# Fitting a helical minibinder to a SnoaL-like protein

The surface in question, on a SnoaL-like protein from Geodermatophilus, spans a helix, several strands and nearby loops, and mixes greasy side chains with polar ones. All structures and binding outcomes here are computed, not measured.

Target: MTVSEQHDPVAAYGAAWLATDEQDRRALLARAWAPDGVYCDPLDLVTGREALAAHIAATQASLAGGRVEVTGEPTRHHDSALFHWRITDASGATVLTGLDVVQFDDAGRIRRLTGFFDDAPAAS

Starting binder: DEVDRLVRRIENRGLRPPVRRLGRFLAPVRREDERAADRDDPEKRRRRRRLIRYLMRQLRRALRR

Modelled complex:
């Protein structure tokens, strides 16, 4: 992880999805996430750092060696940002992609994340 | 079971790589559910099963004409 990733809340959030040590993940979320921040995607809704840390750990376990990675650079204006992500399997092949829209609090931490999945890979 | 049959169907059809990759991802997620179901708390199990149902839905959509 680079120094710029540690200072950027989106980078710290992405790093939390790659962390395997519980204390490292909690430290990253303390930098990235508002204490009562809300994570919402099509499958789950959780509130707060502790619930989000548990959600990330449970998702990692379910991926059977797969990973969730933020891709590219976030687009940001005012208190909002949009970034893309992918889920890769254990071999590193992309199996799912999507995007998140986040809103920051006055301290620059994510107070709300709304995620969307891209359509499944279809014929064509 | 239904997951196993769907995965075998995808492998047997010679479908396009993105569809095959999604099927190959579903199999280990389902195996993790079988391995961990008795040990996980109910909320963790529910989350994983929501993911499985979502992946199944996406595969069925990809297989329809």

Each mutant is built on the reference, the best design so far, and compared with it. The first reference is the starting binder, which the model cannot place reliably on the target.

## F25L

Problem: How is predicted binding affected by F25L?

Solution: Negatively. Leucine offers less greasy surface in binder helix 2, but neither version docks convincingly, so contacts cannot explain the drop.

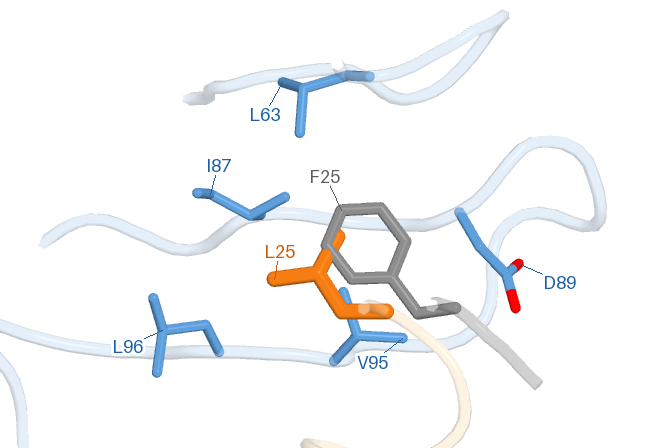
F25L near target L63, D89 and V95, with the old side chain gray, the new one orange and target residues blue. Only one of the repeated predictions is pictured each time, with dashes for its possible hydrogen bonds; the description keeps to bonds found in a majority of the models.

## R21P

Problem: Explain briefly how R21P changes predicted binding.

Solution: It erodes it. Both placements are uncertain, though proline may disturb helix 2.

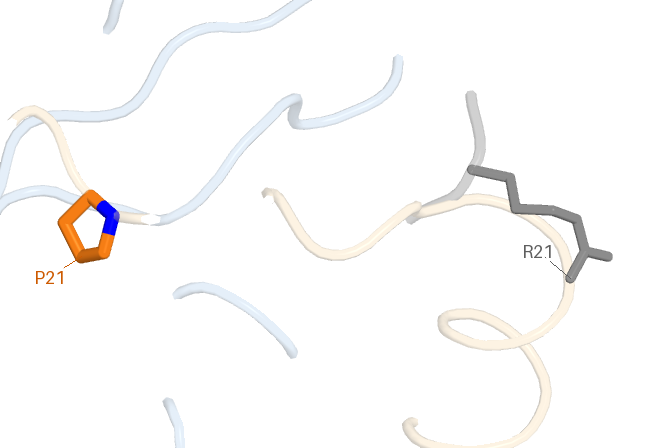
R21P, with the old binder laid onto the new pose and no target residue close enough to draw.

## V29I

Problem: Would V29I be a predicted gain or loss?

Solution: Neither. A slightly larger branched side chain in helix 2 leaves the binder unsettled.

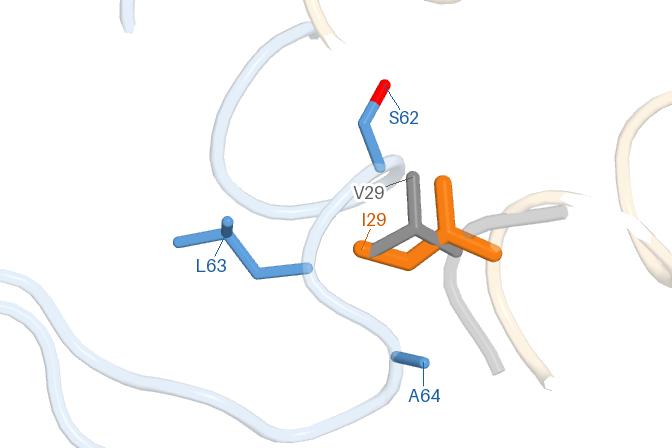
V29I near target S62, L63 and A64.

## K44I and L51F

Problem: If built, would the K44I/L51F mutant be expected to beat the reference?

Solution: Most likely, yes. A credible pose appears, with helix 3 resting I44 against target A58 and F51 against target L63. Nonpolar side chains plausibly suit these greasy partners, though neither mutation is tested alone. This becomes the reference.

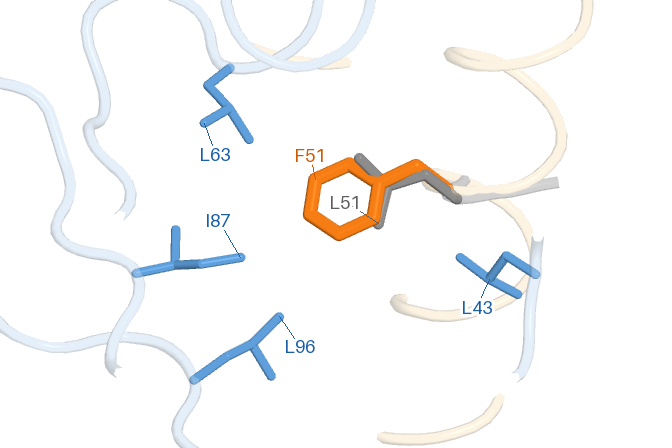
L51F near target L43, L63, I87 and L96.

## R47H

Problem: Is the R47H mutant predicted to bind more tightly?

Solution: Yes, more tightly. In helix 3, arginine only grazes target D44, V46 and H55. Histidine lies against target A58 and T59 and hydrogen-bonds to T59 and S62, suggesting that a compact polar ring fits better. H47 is kept.

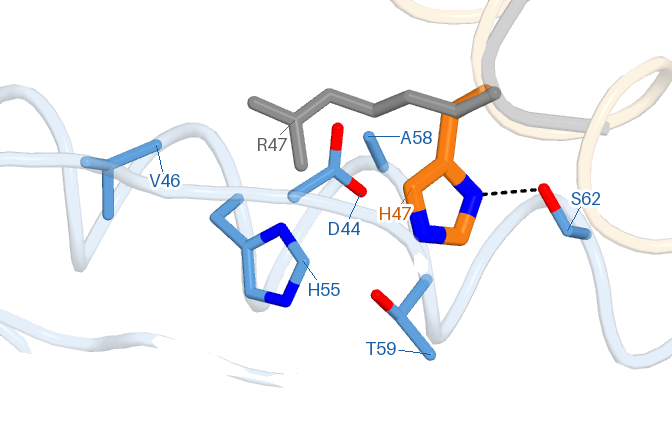
R47H near target D44, H55, A58, T59 and S62.

## R21F, L22A and L55F

Problem: How do R21F, L22A and L55F affect predicted binding?

Solution: Very negatively, and the pose becomes unreliable. Binder R21 had hydrogen-bonded to the target's T94 backbone, which phenylalanine's side chain cannot do. L22 had brushed target V95, while L55 had no lasting partner. The blame cannot be divided.

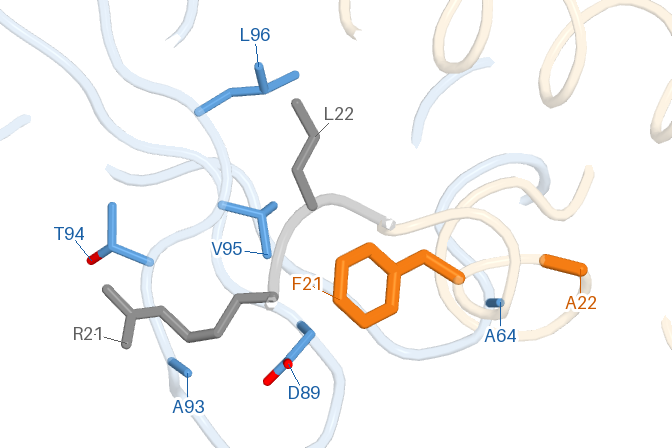
R21F and L22A laid onto the earlier design's pose, near target T94, V95 and L96.

## L22F

Problem: What does L22F do to predicted binding?

Solution: It erodes it severely. Leucine's contact with target V95 is light, yet phenylalanine leaves no dependable pose. Perhaps helix 2 needs leucine's size and shape here.

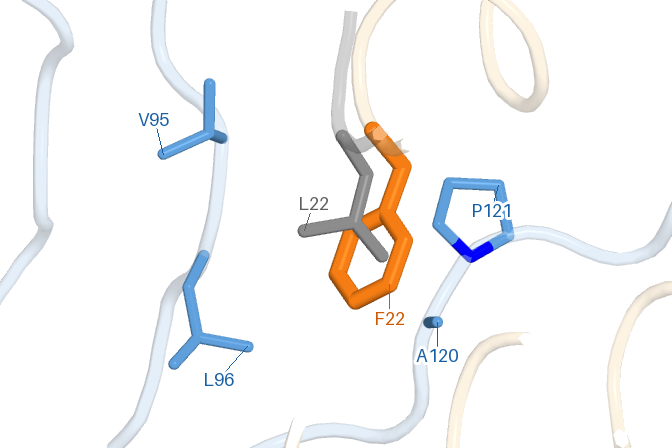
L22F near target V95, L96, A120 and P121.

## H47N and Y54M

Problem: Are H47N and Y54M a predicted gain or loss?

Solution: A large loss, with no trustworthy pose. Helix 3 gives up H47's fit against target A58, T59 and S62, and Y54's against L43, L96 and F117. Either ring may be what matters.

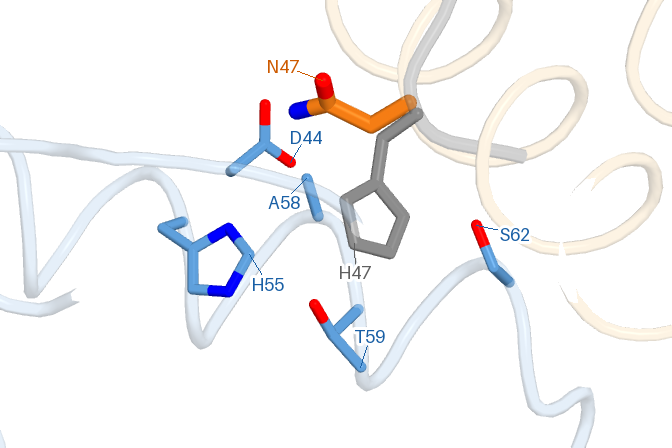
H47N near target A58, T59 and S62.

## P28D

Problem: Should we expect a P28D mutant to beat the reference?

Solution: Yes, by a wide margin. Both residues merely skim target A64, so removing proline may instead help by regularizing helix 2. Elsewhere, binder V19 meets target A123, binder A62 bonds with it backbone to backbone, and R65 forms a salt bridge with target D119. Hydrogen bonds from H47 to target S62 and Q58 to target A120 disappear. D28 is carried forward.

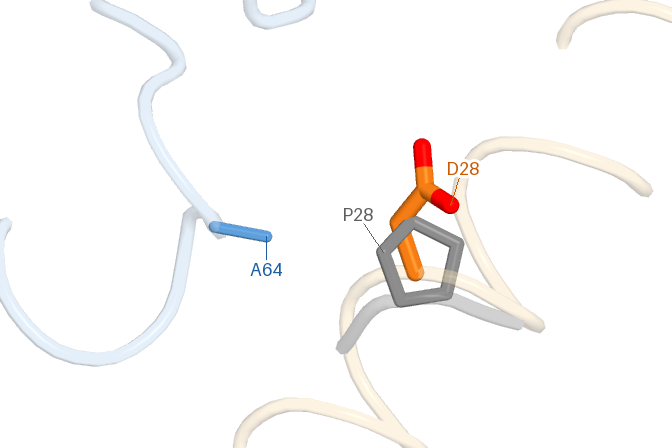
P28D near target A64.

## E32L

Problem: Does E32L tighten predicted binding?

Solution: No, it is about as tight. In helix 2, glutamate grazes target A61 and A64, whereas leucine settles against S62 and A64. Binder Q58 regains its bond to target A120, but R65's salt bridge goes, perhaps cancelling the benefit. The reference stays.

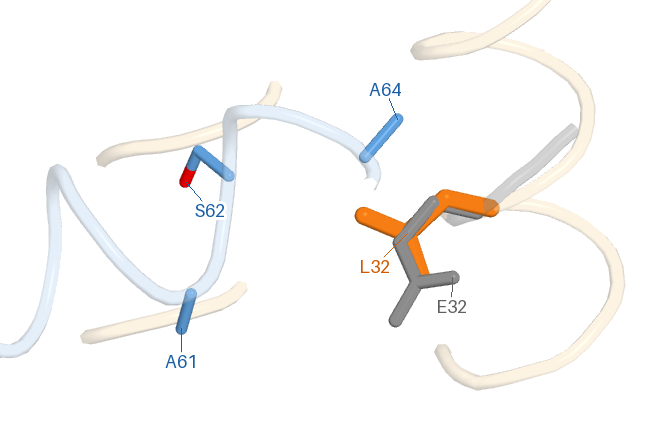
E32L near target A61, S62 and A64.

## Q58R and R65Q

Problem: How is predicted binding affected by Q58R and R65Q?

Solution: It isn't, really. R58 in helix 3 adds a hydrogen bond to the target's D118 backbone. At the binder's tip, Q65 surrenders arginine's salt bridge to target D119 and backbone bond to A120. The changes may offset each other.

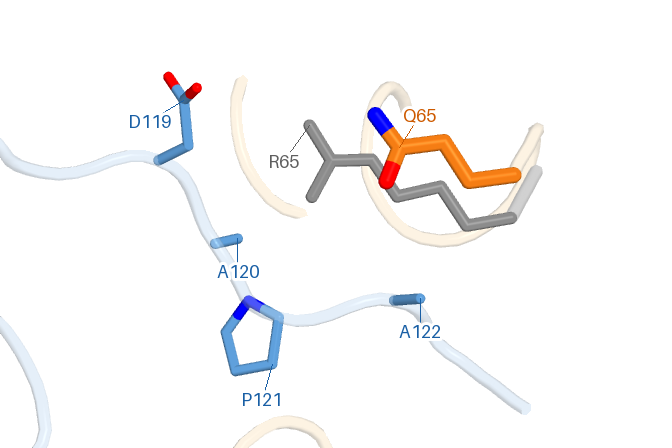
R65Q near target D119, A120, P121 and A122.

## L15Q, L55I and Q58R

Problem: Explain how L15Q, L55I and Q58R change predicted binding.

Solution: They leave it about as is. R58 hydrogen-bonds to the backbone of target D118 and D119, but Q15 and I55 lose faint contacts with target A123 and L96, and binder R16 loosens its hold on the target's tail. Extra hydrogen bonds need not mean net progress.

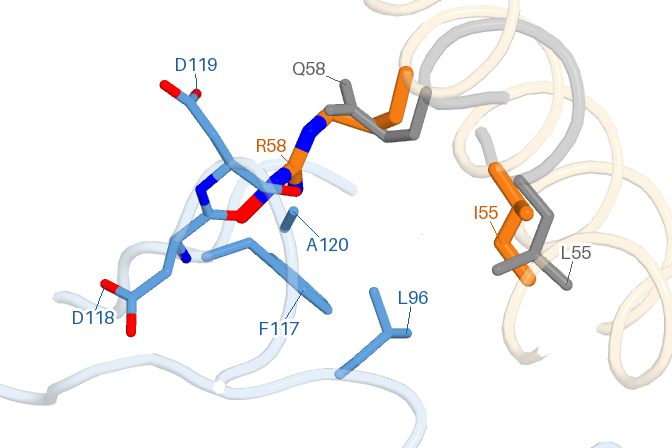
Q58R and L55I near target L96, F117, D118 and D119.

## L15Q, E32R and H47M

Problem: Would L15Q, E32R and H47M be a predicted gain or loss?

Solution: A loss. R32 bonds to the target's A61 backbone, but Q15 leaves target A123, and M47 keeps target A58 while losing T59. Histidine's missing hydrogen bond is a plausible cause, though backbone bonds to A123 also vanish.

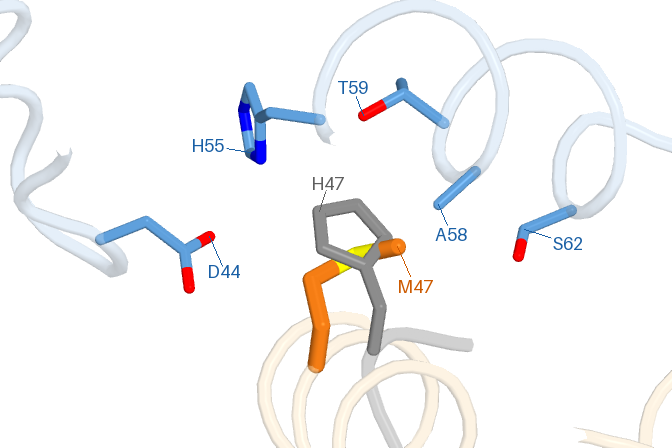
H47M near target A58, T59 and S62.

## R16P, V19T and E32L

Problem: If built, would the R16P/V19T/E32L mutant be expected to outdo the reference?

Solution: Most likely, yes. In the binder's loop, P16 trades arginine's hold on target A123 and S124 for a fit against P121 and A122. Valine at 19 had leaned on target P121 and A123; threonine meets A120, and its hydroxyl allows a hydrogen bond to the P121 backbone. L32 again covers target S62 and A64. Since E32L alone is neutral, the gain probably involves P16, T19 or both. All three are kept.

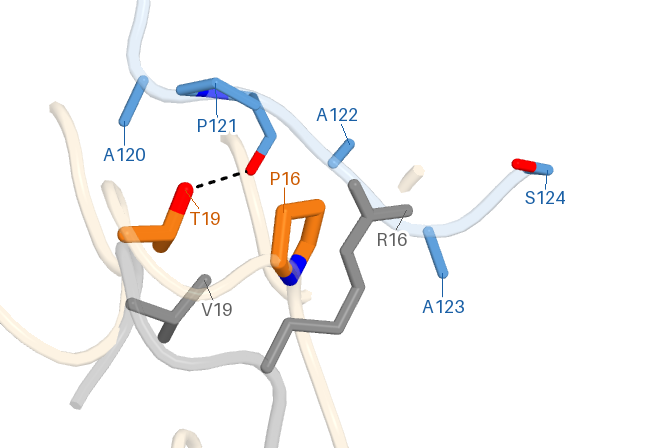
R16P and V19T near target A120, P121, A122 and A123.

## L15I, F51Y and Q58L

Problem: Do L15I, F51Y and Q58L tighten predicted binding?

Solution: No, they weaken it. I15 keeps target A123 but loses A122, and L58 cannot make glutamine's hydrogen bond to target D119. Y51 adds target F117 to L43 and L63, yet brings a hydroxyl into greasy surroundings. Any of these could be costly.

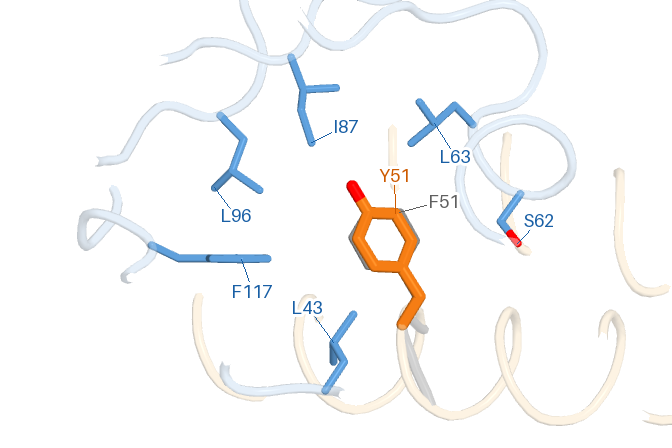
F51Y near target L43, L63 and F117.

## D28E, L32I and Y54H

Problem: How do D28E, L32I and Y54H affect predicted binding?

Solution: Negatively. E28 still skims target A64, and I32 loses target S62. H54 retains tyrosine's partners, target P42, L43 and F117, but its smaller, more polar ring may cover them less well. No single cause is isolated.

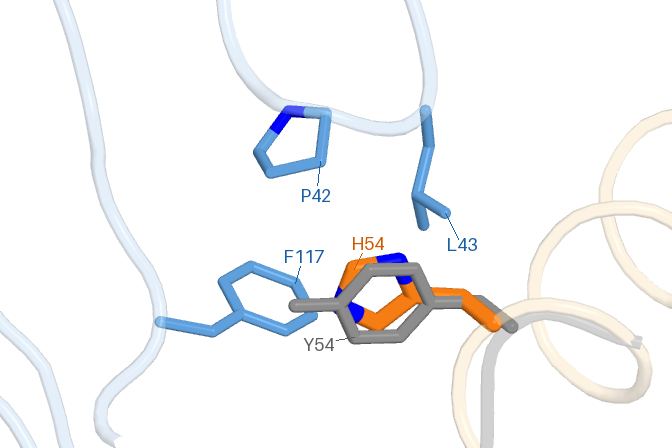
Y54H near target P42, L43 and F117.

## What this target wants

The best design is the R16P/V19T/E32L mutant, which also carries P28D, K44I, R47H and L51F. It is predicted to bind far better than the start, with a confidently modelled interface.

Final binder: DEVDRLVRRIENRGLPPPTRRLGRFLADVRRLDERAADRDDPEIRRHRRRFIRYLMRQLRRALRR

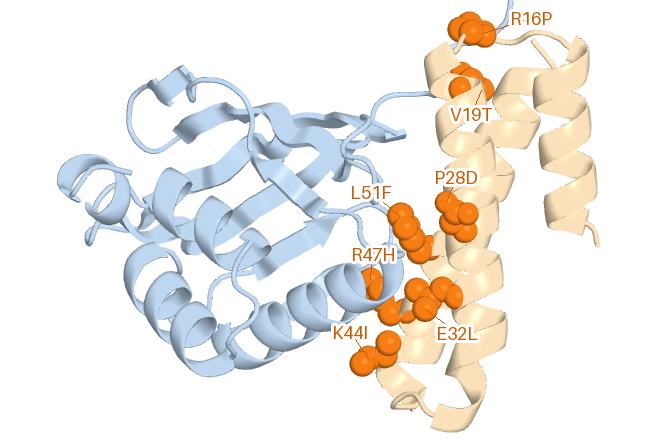
The final complex, with the target pale blue, the binder pale orange and side chains that differ from the start as orange spheres.

Along binder helix 3, the predictions favor nonpolar I44 against target A58 and A61, histidine at 47 bonding to T59, and aromatic F51 and Y54 over the greasy patch of L43, L63 and F117. Polar partners flank them: binder R50 pairs with target D44, and Q58 with D119.

In helix 2, they favor R21 reaching the target's T94 backbone, L22 and F25 against V95, and aspartate over proline at 28. The target's tail, A120 to A123, appears to suit binder L15, P16 and T19.

They argue against proline at 21, phenylalanine at 22 and leucine at 25. Replacing the rings at 47, 51 or 54 also looks risky, although those losses come only alongside other mutations.